# Antibody variants against UPF0270 protein AHA_0994

The target was UPF0270 protein AHA_0994 from Aeromonas hydrophila subsp. hydrophila.

Target sequence: MIIPWQELDADTLNNLLEHFVLQEGTEYGEHDVSLADKVADVRTQLQQGLAVIVYSELHESVNIVPKATLDRAQVDDIPE

Starting Fv, numbered sequentially along each chain: VH: QVQLVQSGAEVKKPGSSVKVSCKASGGTYTIYTDSWVRQAPGQGLEYLGWIYPTYDQTKYNEKFKGRVTITADKSTSTAYMELSSLRSEDTAVYYCARRVYPEDGGPVKNYWGQGTMVTVSS VL: DVVMTQSPLSLPVTLGQPASISCRSSQSSPYRLLLAQEYWFQQRPGQSPRRLIYKLSNRDSGVPDRFSGSGSGTDFTLKISRVEAEDVGVYYCMQYFLPRWTFGQGTKLEIK

Computed backbone of the complex, before any changes:
């Protein structure tokens, strides 16, 4: 299920963003870009609709998913 | 300031359907979700369902098992709730409620319609 | 399903005196504790519900500071430090566990 990112409280959202960045943090230029700057970039992507929050009650999960990935997936592959 | 205006009161027979509209005006926002809640006379508040119009995504309270259909017209900022197979216990005031998500990261705001009385009588 | 249980259901209060309303959730899990949001609503006679408190303890815009929310785990409380005549109505707790709204039964506050 896609939800507005503002449904998450600030601490939960920040923890999710940090986890996402650290999990994806194998890109070139890590030494030139702080964790905070990477988190701010992902937050901007959420604000622009380039990424979305996907929530599943069944799987007890909250994830950040790029919009392009959603456009390739069937709706039934996304939690409710 | 956002204002929600609902369609007028309706009197229905058992077994028929009702469709309530909820039109929003005012405010500056692009992201919102709509929920529908009802209140039978002398009773508490009961959730019916929710829609996220941007993705045409809906969720319903299982209690109603497909009797509720929620739709949206983004171009007119209007939400609709249809309740089918009406019963006398569906007599209630039906409210729409809009959650508005400010782009600047401010607090989520809730706005309520004035309510629509639906009376189901034989 | 989650049930929200309010106490008391009827609350007669003398003007200027404090009032307290309790609400309890029937379920708790690490996931629900993380994601659920706790709300308080006021409904004056003949009016739509009005949000008073969002996310446990935050007062909504225009809500007087005599209203406060608190709680932890499954136990939540709305307090009014000094009841005024305009506070008459029904108060609902609500757990928002996206997208579901689960309301308590309501507490009718009256001036005695």
């Amino acid at each position: 299920m896609i939800i507005p990112w503002q449904e998450l409280d600030a601490d939960t959202l920040n923890n999710l963003l940090e986890h996402f960045v650290l999990q994806e943090g194998t890109e070139y230029g890590e030494h030139d870009v702080s964790l905070a700057d990477k988190v701010a970039d992902v937050r901007t992507q959420l604000q622009q609709g380039l990424a979305v929050i996907v929530y599943s009650e069944l799987h007890e999960s909250v994830n950040i998913v790029p919009k392009a990935t959603l456009d390739r997936a069937q709706v039934d592959d996304i939690p409710e | 300031q956002v204002q929600l205006v609902q369609s007028g009161a309706e009197v229905k027979k058992p077994g028929s359907s009702v469709k309530v509209s909820c039109k929003a005006s005012g405010g500056t926002y692009t992201i919102y979700t709509d929920s529908w809640v009802r209140q039978a006379p002398g009773q508490g508040l009961e959730y019916l369902g929710w829609i996220y119009p941007t993705y045409d995504q809906t969720k319903y309270n299982e209690k109603f098992k497909g009797r509720v259909t929620i739709t949206a017209d983004k171009s007119t900022s209007t939400a609709y709730m249809e309740l089918s197979s009406l019963r006398s216990e569906d007599t209630a005031v039906y409210y729409c409620a809009r959650r508005v998500y400010p782009e600047d990261g401010g607090p989520v705001k809730n706005y309520w319609g004035q309510g629509t009385m639906v009376t189901v009588s034989s | 399903d989650v049930v929200m249980t309010q106490s008391p259901l009827s609350l007669p209060v003398t003007l200027g005196q404090p009032a307290s309303i309790s609400c309890r959730s029937s379920q708790s899990s690490p996931y629900r504790l993380l994601l659920a949001q706790e709300y308080w609503f006021q409904q004056r006679p003949g009016q739509s519900p009005r949000r008073l408190i969002y996310k446990l303890s935050n007062r909504d815009s225009g809500v007087p500071d005599r209203f406060s929310g608190s709680g932890s785990g499954t136990d939540f409380t709305l307090k009014i430090s000094r009841v005024e005549a305009e506070d008459v109505g029904v108060y609902y707790c609500m757990q928002y566990f996206l997208p579901r709204w689960t309301f308590g039964q309501g507490t009718k506050l009256e001036i005695k």

All structures and effects on binding were computed predictions, not measurements.

## Heavy Y52A + light L34S + light F97K

This variant was expected to be a weaker binder than its parent, the starting design. In CDR-H2, heavy Tyr52 had rested against target Ile2, Ile3 and Pro4, whereas alanine kept no steady contact. Light Ser34 traded leucine's contact with target Thr12 for a brush with Asp9, light residue 97 stayed marginal, and the pose shifted. Removing a ring from a nonpolar patch was a plausible cause, though it was not tested alone.

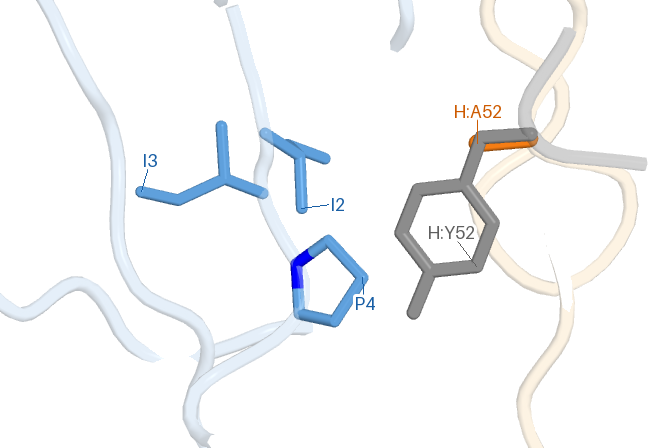
Heavy Y52A, with the old side chain gray, the new one orange and target Ile2, Ile3 and Pro4 blue. In every panel, a dashed line is a polar contact in that particular model; a bond that most other predictions lack is treated as absent in the text.

## Heavy R99W + light L98I

A weaker binder was also predicted for this pair. Heavy Arg99 in CDR-H3 had formed a salt bridge with target Glu7, which the uncharged tryptophan only grazed. Light Ile98 kept leucine's contacts with target Ile3 and Glu7 and added Met1. The pose moved, and the lost charge pair seemed the likelier liability.

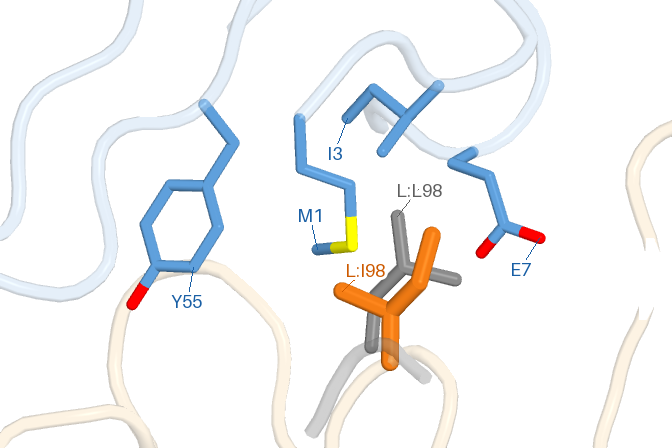
Light L98I beside target Met1, Ile3, Glu7 and Tyr55.

## Heavy T33L + light Q37H

Together these substitutions were expected to give a far weaker binder. In the parent, heavy Thr33 lay against target Pro4, and light Gln37 hydrogen-bonded to the backbone of target Glu7. The variant could not be placed reliably on the target, so crowding by the larger side chains remained a conjecture.

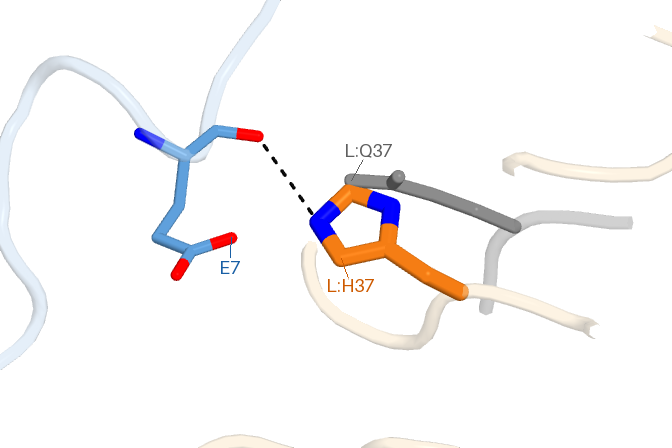
Light Q37H shown with target Glu7.

## Heavy E103D + light Y31I + light L98V

This variant was expected to be a stronger binder and became the parent. In CDR-L1, Ile31 kept tyrosine's contact with target Glu60 but not Ser61, while nearby light Ser29 gained a hydrogen bond to Glu60. In CDR-L3, Val98 held target Ile3 and released Glu7. Heavy residue 103 had no steady contact in either form. Smaller side chains may have let the light loops settle better, but no substitution could be credited individually.

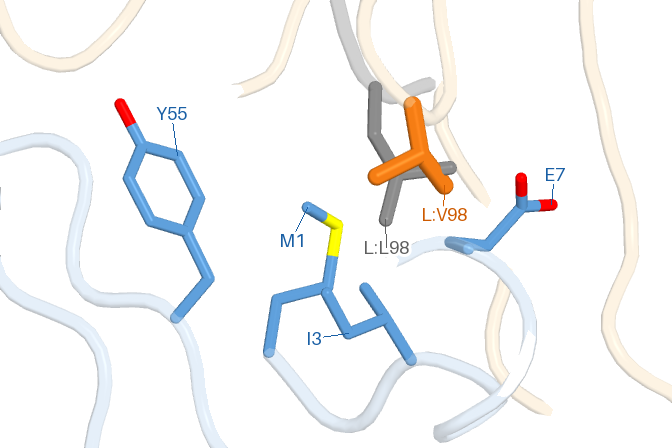
Light L98V among target Met1, Ile3, Glu7 and Tyr55.

## Light Y96L

Predicted binding was essentially unchanged, and the parent was retained. Light Tyr96 in CDR-L3 had both leaned on target Glu7 and hydrogen-bonded to it, while leucine made only glancing contact. Heavy Tyr55 picked up target Val52. The lost bond may have been dispensable because Glu7 had other polar partners.

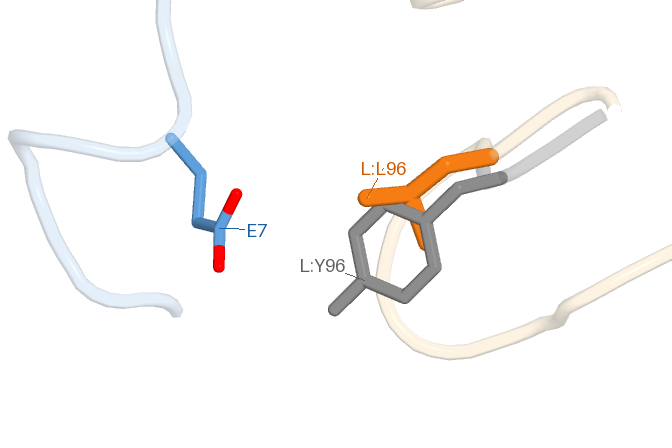
Light Y96L next to target Glu7.

## Heavy Y55F + light Q37D

The pair was expected to bind about as well as the parent and was not kept. Heavy Phe55 preserved the contact with target Ile2, suggesting that this contact needed no hydroxyl. Light Asp37, lacking glutamine's amide donor, lost the hydrogen bonds to target Glu7, and light Ser29 lost its bond to Glu60. A new salt bridge from heavy Lys59 to target Glu57 may have compensated.

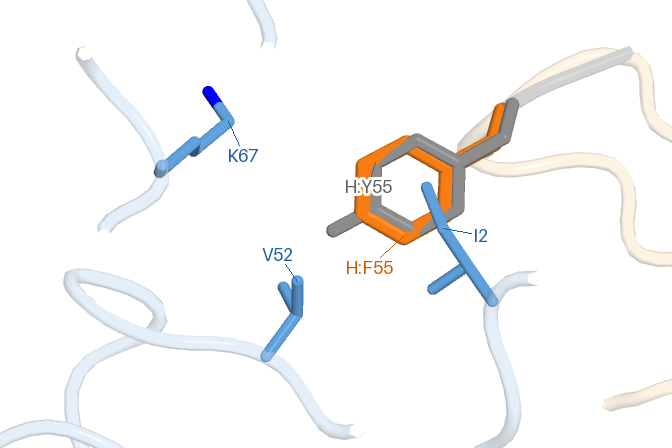
Heavy Y55F with target Ile2, Val52 and Lys67.

## Heavy Y52M + light Y96N + light P99Y

The prediction for this combination was a weaker binder. Heavy Met52 reached only target Pro4, where tyrosine had also covered Ile2 and Ile3. Light Asn96 lost hold of target Glu7, and light Tyr99 met Glu7 in place of proline's partner, Met1. As with alanine, the result suggested that heavy position 52 favored a broad ring, although other substitutions accompanied both replacements.

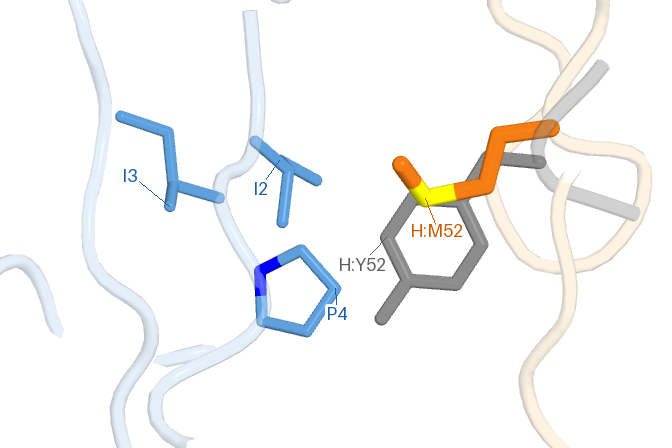
Heavy Y52M alongside target Ile2, Ile3 and Pro4.

## Heavy Y101Q + light L35Y

This variant was expected to bind far more weakly. Heavy Tyr101 in CDR-H3 had spanned target Pro4, Gln6 and Glu7 and hydrogen-bonded to Glu7, while light Leu35 had only skimmed target Leu8, Thr12 and Val62. No dependable pose emerged. Removing the heavy-chain ring, adding bulk to CDR-L1, or both could have been responsible.

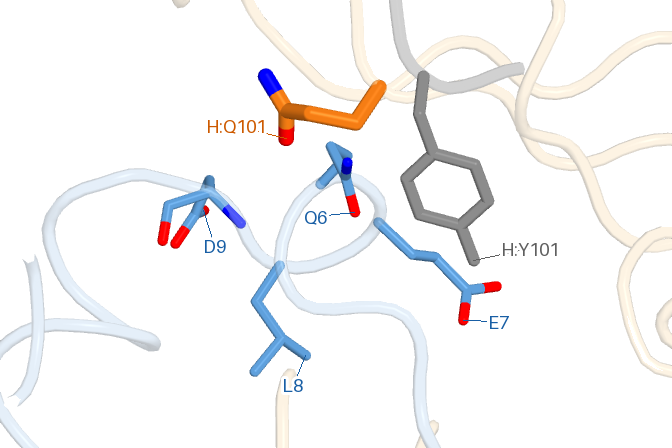
Heavy Y101Q, with the old binder laid onto the new pose, near target Gln6, Glu7, Leu8 and Asp9.

## Light P99L

A slightly stronger binder was expected from this substitution, which was carried forward. Light Pro99 had sat against target Met1, whereas leucine lightly touched Ile2, Ile3 and Pro4. Heavy Lys59 left target Met1 for a salt bridge with Glu57, light Val98 moved from Ile3 to Met1, and light Ile31 gained Ser61 as light Ser29 lost its bond to Glu60. The small benefit may have come from this rearrangement more than from leucine's own contacts.

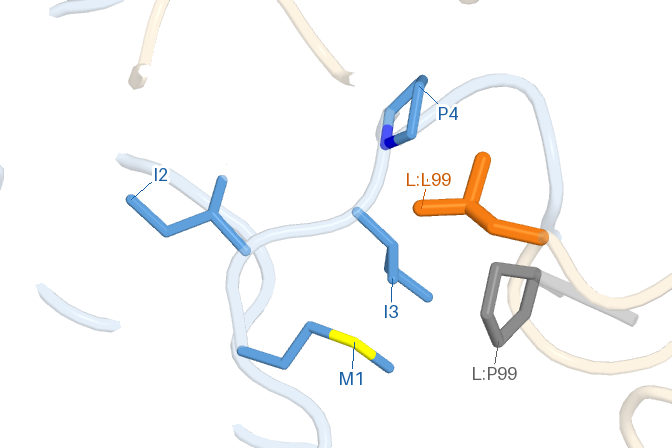
Light P99L facing target Met1, Ile2, Ile3 and Pro4.

## Light I31Y + light Y96N

Against the new parent, this variant was predicted to be a far weaker binder. Light Ile31 had contacted target Glu60 and Ser61, and light Tyr96 had bonded to Glu7. The variant's placement was too uncertain for contacts to explain the drop. Tyr31 and Asn96 had each appeared in an earlier design with a defined interface, so the penalty may have depended on their combination or surroundings.

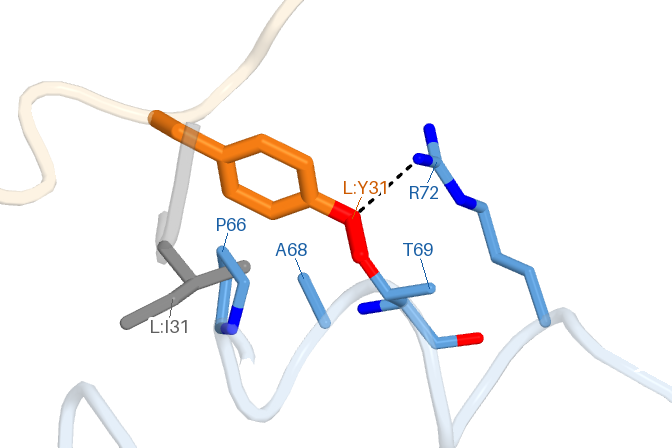
Light I31Y, with the old binder laid onto the new pose, near target Pro66, Ala68, Thr69 and Arg72.

## Heavy I31E + heavy W50Y

These substitutions were expected to make a stronger binder, and both passed into the parent. Heavy Glu31 in CDR-H1 gave up isoleucine's contact with target Pro4, while heavy Tyr50 met target Met1 as tryptophan had. Heavy Tyr55 gained target Val52, light Val98 regained Ile3, and light Leu99 reached Met1. The smaller ring perhaps let the target's N-terminus seat more closely, but its effect was not separated from that of Glu31.

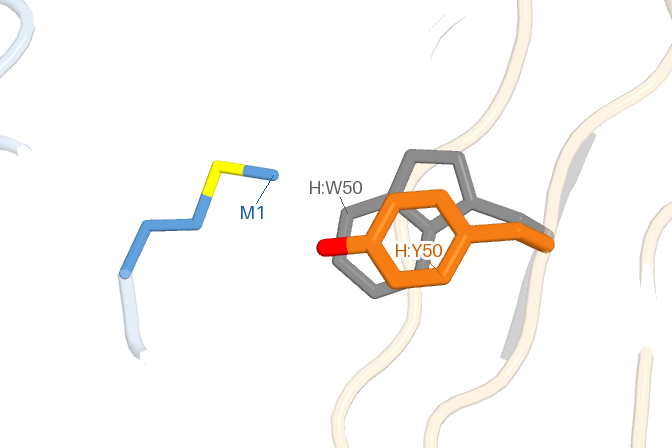
Heavy W50Y beside target Met1.

## Light Y96L in the updated parent

Expected binding again stayed level, and the parent kept Tyr96. Leucine gave up the hydrogen bond to target Glu7. Light Leu34 gained a backbone hydrogen bond with target Thr12 and light Leu35 met target Tyr55, but light Leu99 lost Met1 and Ile3. These shifts appeared to balance.

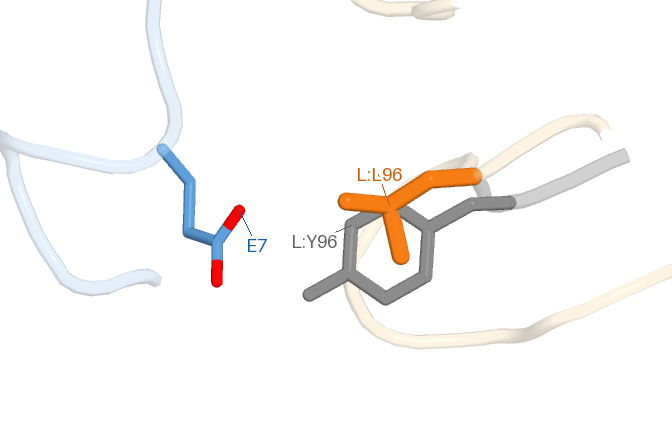
Light Y96L shown with target Glu7.

## Light I31L + light Y96L

Neither a stronger nor a weaker binder was predicted, so the parent stood. Light Leu31 matched isoleucine's contacts with target Tyr55, Glu60 and Ser61, suggesting that either aliphatic shape fitted. Light Leu96 again scarcely reached target Glu7. New backbone hydrogen bonds, from heavy Pro102 to target Gln6 and light Leu34 to target Thr12, may have offset that loss.

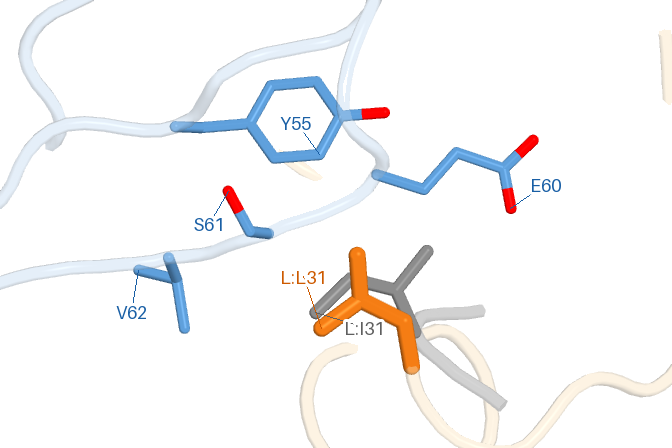
Light I31L among target Tyr55, Glu60, Ser61 and Val62.

## Heavy Y50W + heavy Q57E + heavy Y101F

This variant was expected to be a slightly weaker binder and was set aside. Heavy Trp50 still met target Met1, and heavy Glu57 retained glutamine's contacts, including the bond to the Ile2 backbone. Heavy Phe101 covered the same residues as tyrosine but could not hydrogen-bond to target Glu7. Salt bridges from heavy Arg99 to target Glu7 and light Arg100 to target Glu57 also disappeared. The polar losses plausibly explained the decline, with the retained ring perhaps limiting it.

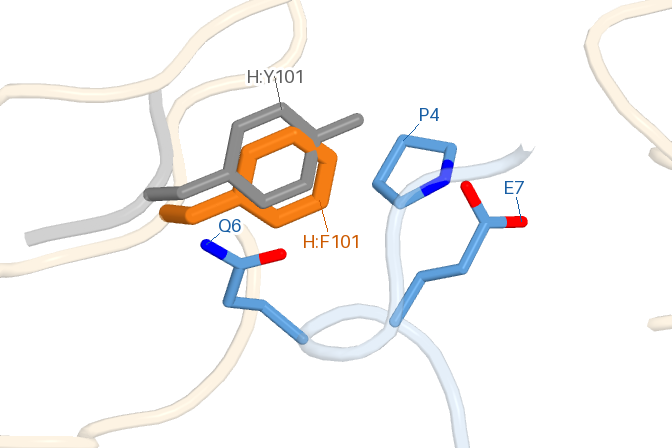
Heavy Y101F with target Pro4, Gln6 and Glu7.

## Heavy I31E + W50Y + E103D with light Y31I + L98V + P99L

The best design carried these substitutions and was expected to be a far stronger binder than the start, with moderate confidence in its modelled interface.

Final sequence: VH: QVQLVQSGAEVKKPGSSVKVSCKASGGTYTEYTDSWVRQAPGQGLEYLGYIYPTYDQTKYNEKFKGRVTITADKSTSTAYMELSSLRSEDTAVYYCARRVYPDDGGPVKNYWGQGTMVTVSS VL: DVVMTQSPLSLPVTLGQPASISCRSSQSSPIRLLLAQEYWFQQRPGQSPRRLIYKLSNRDSGVPDRFSGSGSGTDFTLKISRVEAEDVGVYYCMQYFVLRWTFGQGTKLEIK

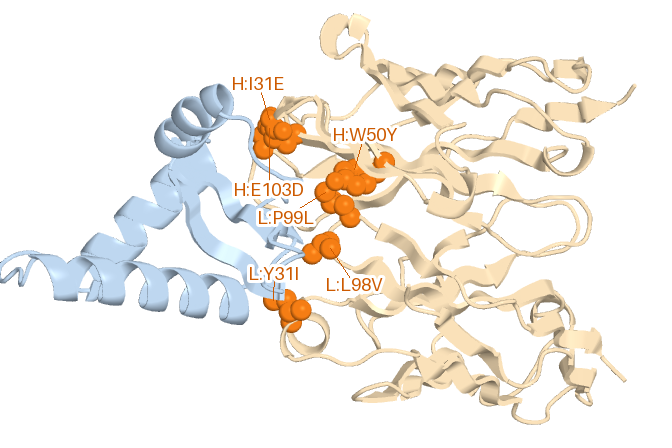
The final complex, with the target pale blue, the binder pale orange and side chains that differ from the start as orange spheres.

## What the predictions favored

The predictions favored aromatic and aliphatic cover over the target's N-terminal loop, Met1 to Pro4. Heavy Tyr52 spanned most of it, supported by heavy Tyr50, a ring at heavy 55, and light Val98 and Leu99. Heavy Gln57 added a hydrogen bond to the Ile2 backbone.

At the adjoining helix, the preferred designs met target Glu7 with a positive charge from heavy Arg99 and a ring and hydroxyl from heavy Tyr101. The bonds from light Gln37 and Tyr96 appeared more negotiable, and leucine was repeatedly tolerated at light 96. In the best model, an aliphatic light residue 31 lay against target Tyr55, Glu60 and Ser61, while heavy Lys59 and light Arg100 paired with target Glu57.

The predictions disfavored variants that removed the ring at heavy 52 or 101, removed the charge at heavy 99, put asparagine at light 96, or added bulk at heavy 33, light 35 or light 37. Each of those cautions came from combined substitutions, so none was established for one position alone.